User: The target is a DUF3052 domain-containing protein from Cyclobacterium: MHGMDAVFKKLNFKSQENVLVVAAPESFRAPMEAMEAHTRVYEQPEEGEKIEFALIFGKTKADMETHARAVLPHLENDAVFWIAYPKKSSKNYRADYDRDNGWELLGEWRMEPVRQVAIDQDWSALRFRKVETIPKLTRKFGLLTEKPKS

The starting design is a 70-residue minibinder: QEVPKFTEEEIAAAEEVYEGTQEDGEFLYAMYEAGVSEEFLDKLIEAYRQYLKSDSKDDFLEFVKKHREQ

Where does it sit?

Reply: Binder residues 21–24 lie against the target's V114, R115, R127 and R129. The second and third helices cover a hydrophobic patch around the target's F141, and binder residues 51–58 meet R99, Q116 and K87. All structures and binding effects here are computed predictions, not measurements. Each mutant is built on, and compared with, the incumbent, the best design so far.

User: What does Y18→D + L28→I do? Y18 in the binder's first helix rests on the target's R115, and L28 in the second rests on F141.

Reply: The mutant scores below the incumbent and has no reliable modelled placement. Losing the aromatic cover on R115 or reshaping the contact with F141 could be responsible.

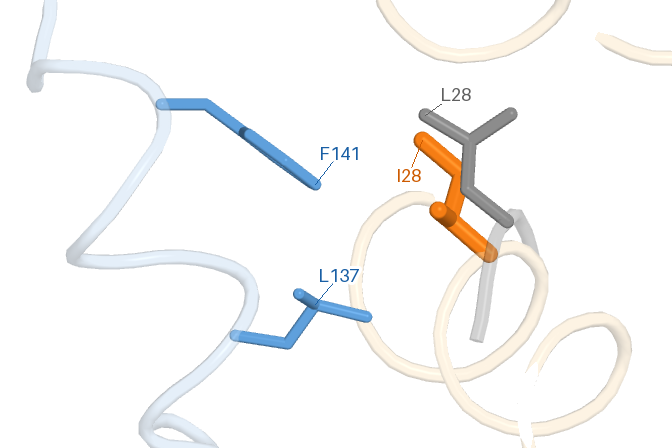
L28→I beside the target's L137 and F141, with the old side chain gray, the new one orange and target residues blue. Each close-up shows one of several predicted models, with close polar atoms joined by dashes; the description keeps to bonds found in a majority of the models.

User: And L28→M + Y51→D? Y51, in the third helix, hydrogen-bonds to the target's Q116 and, through its backbone, to R99.

Reply: Predicted affinity is lower, and the binding position is uncertain. Aspartate may be too short to reach Q116, though the methionine could also contribute.

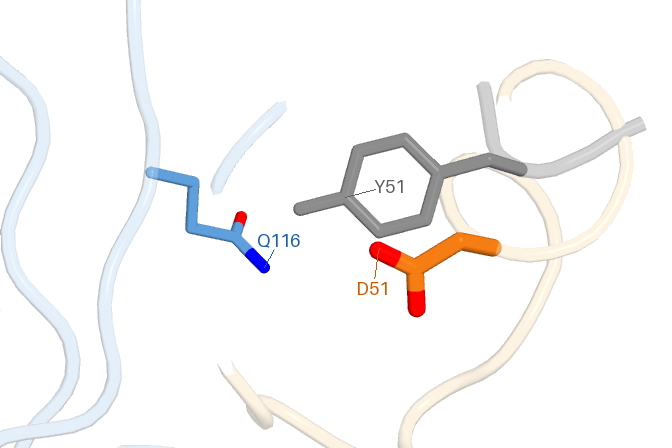
Y51→D with the target's Q116.

User: What about E23→D + K57→W, both in binder loops? E23 touches the target's V114, bonds to R115 through its backbone and forms a salt bridge with R129. K57 lies against K87.

Reply: This is expected to be a much stronger binder and becomes the incumbent. D23 keeps those interactions, while W57 covers both K87 and K88. Elsewhere, the binder's Y18 gains a hydrogen bond to R115, and D59 meets V117. Removing a positive charge beside target lysines plausibly helps, but neither change is isolated.

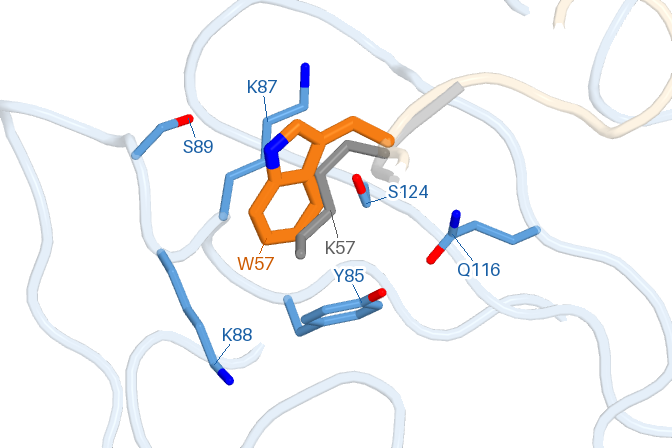
K57→W among the target's K87, K88, S89 and S124.

User: How does E26→L + Y51→V fare? In this incumbent, the binder's second-helix E26 only grazes R129 and T138, and Y51 only grazes R99 and Q116.

Reply: It scores far below, with no dependable docked structure. Such faint contacts do not explain so large a drop.

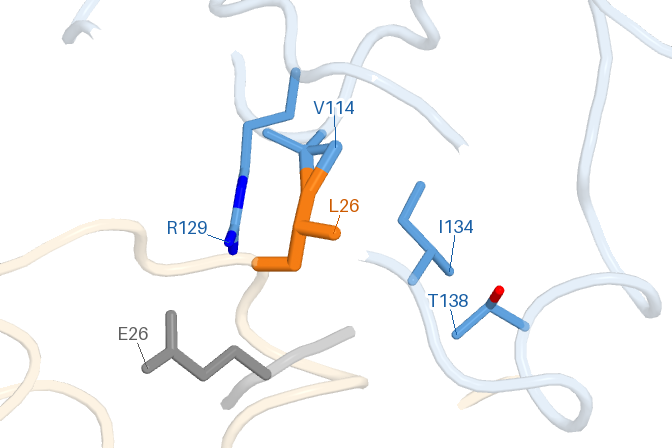
E26→L near the target's V114, R129 and T138.

User: S56→N? This binder loop residue bonds to the target's Q116 through its backbone.

Reply: Predicted affinity is essentially unchanged, so the incumbent stays. N56 makes the same bond, which presumably needs no particular side chain.

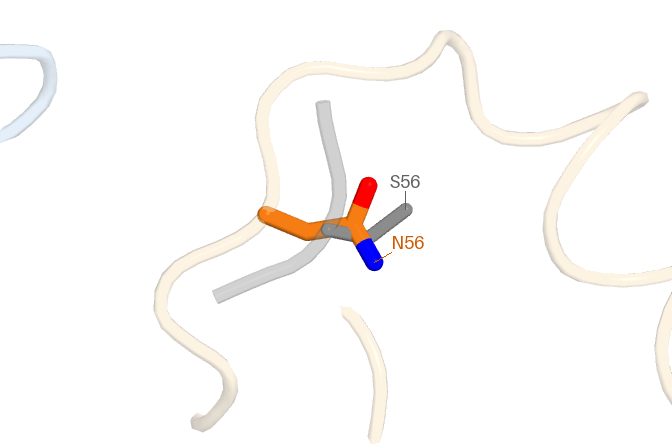
S56→N, with no target residue near enough to be drawn.

User: What happens with D24→I? At the start of the binder's second helix, D24 pairs backbone to backbone with V114 and forms a salt bridge with R115.

Reply: The predicted effect is strongly negative, and the binder has no trustworthy placement. Isoleucine cannot balance the arginine's charge, and its branched bulk may disturb the backbone pairing.

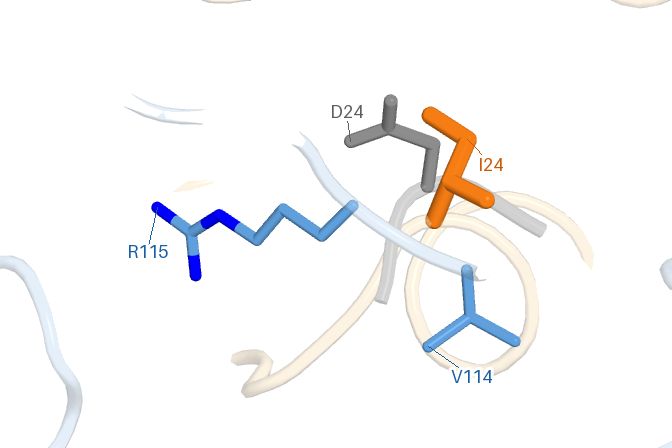
D24→I beside the target's V114 and R115.

User: And Q22→E? The binder's loop residue Q22 lies against the target's R127 and hydrogen-bonds to it.

Reply: The mutant scores above the incumbent and replaces it. E22 forms salt bridges with K14 and R127 and touches N12, although the binder's Y18 loses its hydrogen bond to R115. A negative charge on a similarly shaped side chain likely suits this basic patch.

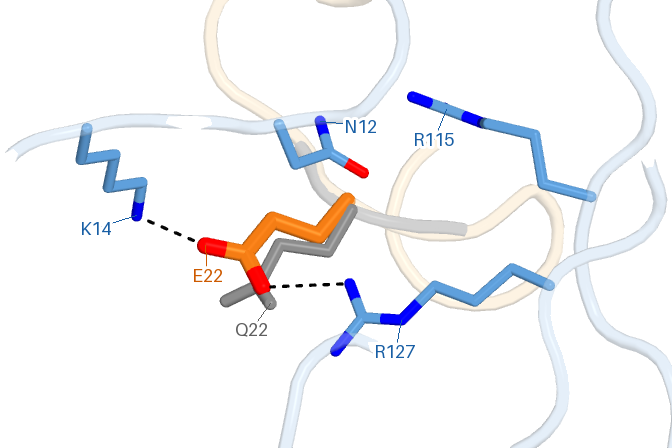
Q22→E with the target's N12, K14 and R127.

User: What about W57→D? The tryptophan rests on the target's K87 and S89, and its backbone bonds to S124.

Reply: Predicted affinity is higher, so D57 is carried forward. It retains the K87 and S124 contacts and adds hydrogen bonds to the backbone of K88 and S89 and to the S89 side chain. The binder's D59 also gains a salt bridge with K10, while D55 loses one with K88. A small carboxylate seems to fit this lysine-rich loop better than a large ring.

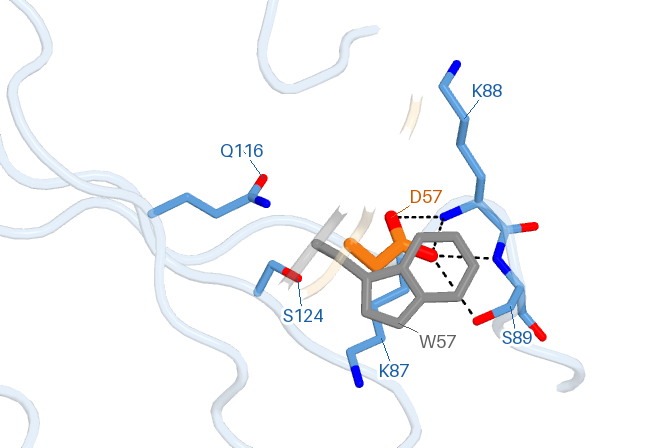
W57→D against the target's K87, K88 and S89.

User: D24→E + S56→R? D24 holds the target's V114 and R115, and the S56 backbone holds Q116.

Reply: A much weaker binder is expected. Both new residues keep those contacts, but the binder's Y29, Y48 and L52 lose packing on T138, G142 and L144, respectively. The longer acid may shift the binder, or the arginine may be unwelcome near a basic surface.

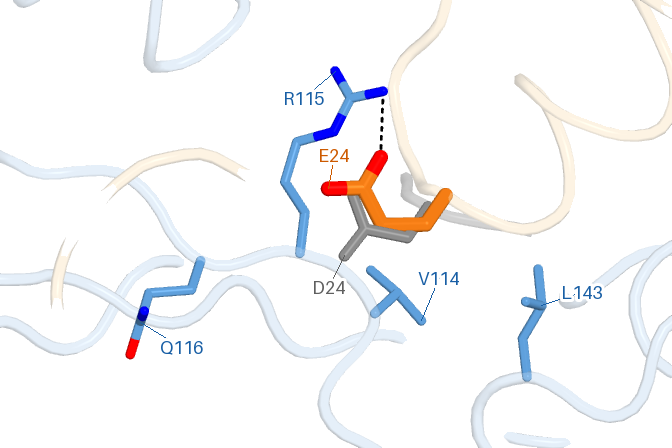
D24→E with the target's V114, R115 and Q116.

User: What about D24→E + L52→R? L52, in the binder's third helix, sits on the target's L144 and bonds to R99 through its backbone.

Reply: This scores below the incumbent. E24 keeps its contacts and R52 keeps the backbone bond, but packing on L144, T138 and G142 is lost. The change shared with the previous mutant casts suspicion on E24, yet each also adds an arginine, so the cause stays open.

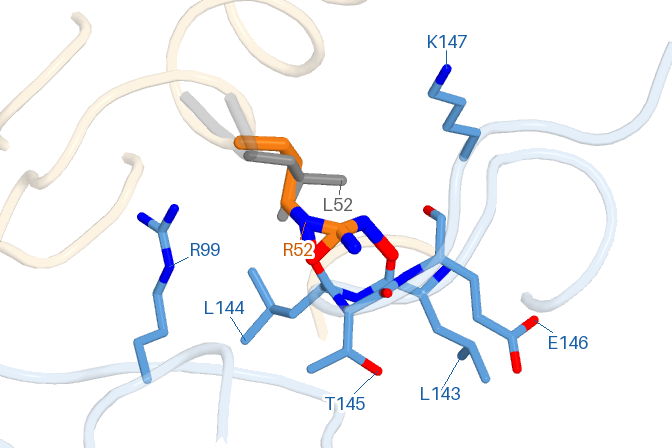
L52→R near the target's R99, L143 and L144.

User: F60→M? This residue in the binder's fourth helix only brushes the target's Q116.

Reply: The predicted effect is neutral, and F60 stays. M60 makes no lasting target contact, suggesting a peripheral position. The binder's D59 loses its bonds to K10 and A118 without evident cost.

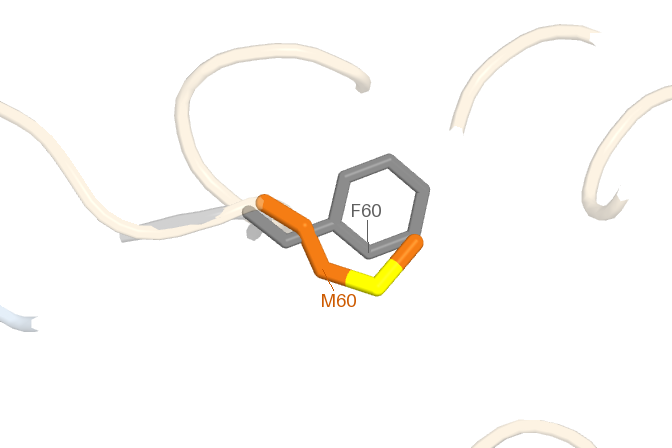
F60→M, with no target residue within drawing range.

User: And Y51→T + K53→Y, in the binder's third helix? Y51 now bonds to the target's Q116 and R99, while K53 hardly reaches R99.

Reply: Predicted affinity is lower. T51 keeps only the backbone bond to R99, and Y53 settles on P148. That new packing may not repay the lost Q116 bond, though contacts also shift along the following binder loop.

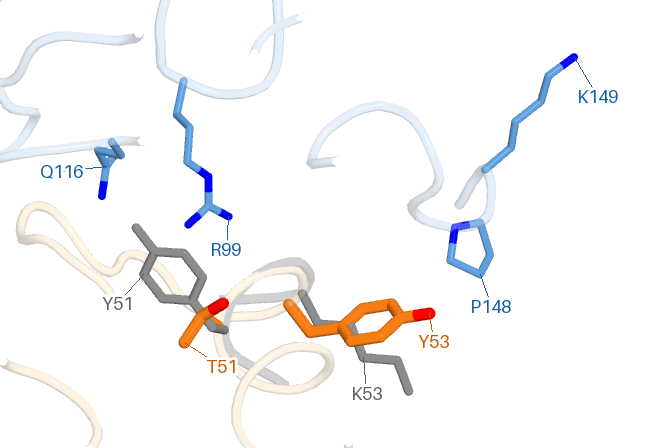
Y51→T + K53→Y with the target's R99, Q116 and P148.

User: How about D23→W + F27→Y? D23 meets the target's V114 and R115 and pairs with R129. F27, in the second helix, only skims R115.

Reply: The mutant is expected to be a weaker binder. W23 spreads over V114, R129, I134 and P135 but gives up the salt bridge, and Y27 remains marginal. Packing on G142 and L144 also goes. Charge may matter more than contact area at position 23, although the changes are not separated.

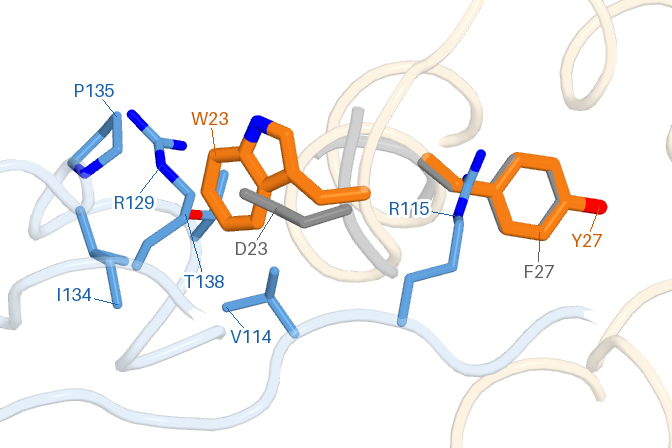
D23→W + F27→Y near the target's R115, R129, I134 and P135.

User: L28→F? The binder's leucine lies against the target's F141.

Reply: It scores about level, leaving the incumbent in place. F28 has no persistent target contact, and packing on T138, G142 and L144 disappears. Those losses alone therefore seem insufficient to explain the earlier drops.

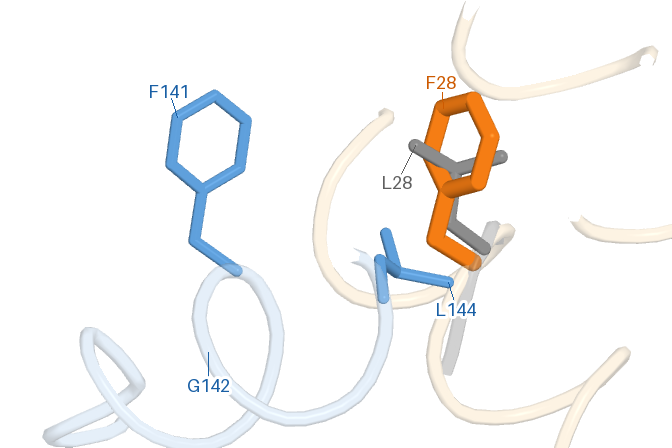
L28→F near the target's F141, G142 and L144.

User: What does Y51→M do? The tyrosine bonds to the target's Q116 and, by its backbone, to R99.

Reply: The predicted effect is negative. M51 keeps the backbone bond but loses Q116, and the binder's D57 loses its bond to the S89 side chain. As a lone change, it suggests that tyrosine's reach and hydroxyl matter, consistent with the mutants carrying D, V or T here.

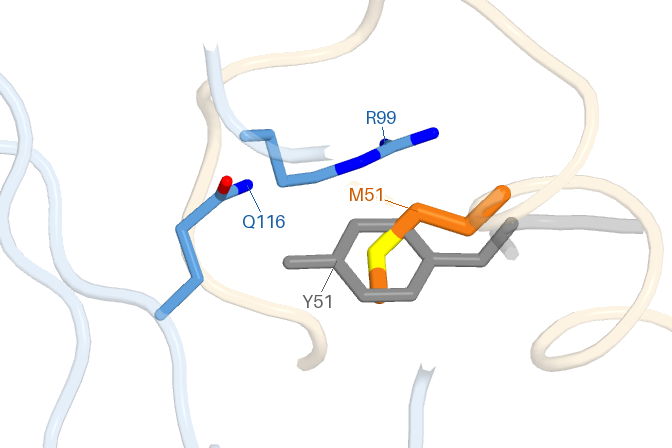
Y51→M with the target's R99 and Q116.

User: And E22→F? The binder's glutamate touches the target's N12 and forms a salt bridge with R127.

Reply: Predicted affinity is lower. F22 lies on N12 and K14 but cannot form the salt bridge, which again points to charge at this position.

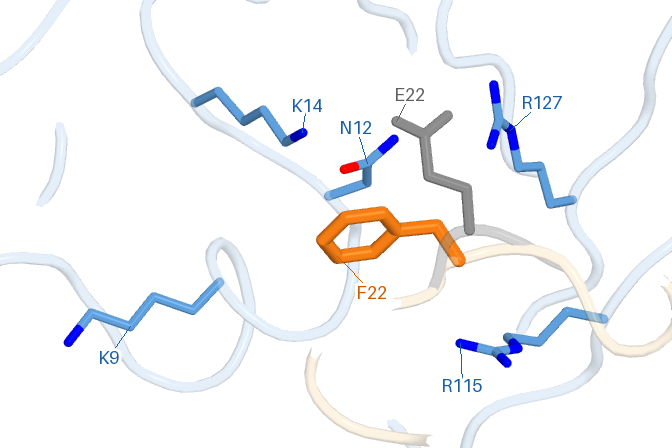
E22→F among the target's N12, K14 and R127.

User: Which design comes out best overall?

Reply: The one with Q22→E + E23→D + K57→D. It scores far above the start and has a confidently modelled interface: QEVPKFTEEEIAAAEEVYEGTEDDGEFLYAMYEAGVSEEFLDKLIEAYRQYLKSDSDDDFLEFVKKHREQ

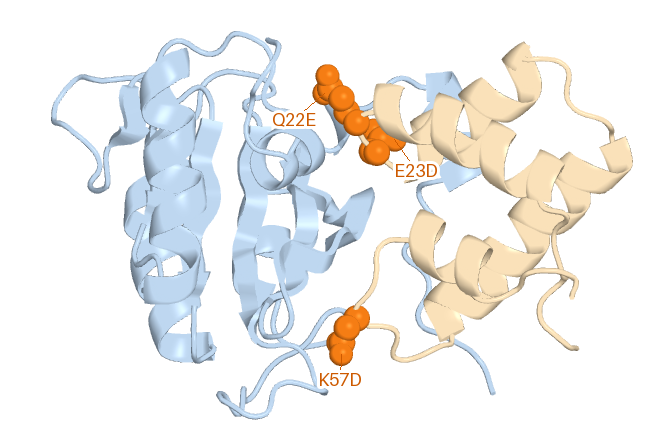
The final complex, with the target pale blue, the binder pale orange and side chains that differ from the start as orange spheres.

User: What does this target want from a binder?

Reply: The predictions favor acids facing its basic surface: binder E22 at R127, D23 at R129 and D24 at R115. They also favor D57, hydrogen-bonded into the target's K87–S89 loop, and Y51 reaching Q116. The binder's L28, Y29, Y32, Y48 and L52 cover the patch from L137 to L144, though position 28 tolerates phenylalanine, as 56 does asparagine and 60 methionine. The predictions argue against trading the acids at 22–24 for hydrophobic residues or replacing Y51. Less certainly, they disfavor lengthening D24 or adding arginine at 52 or 56.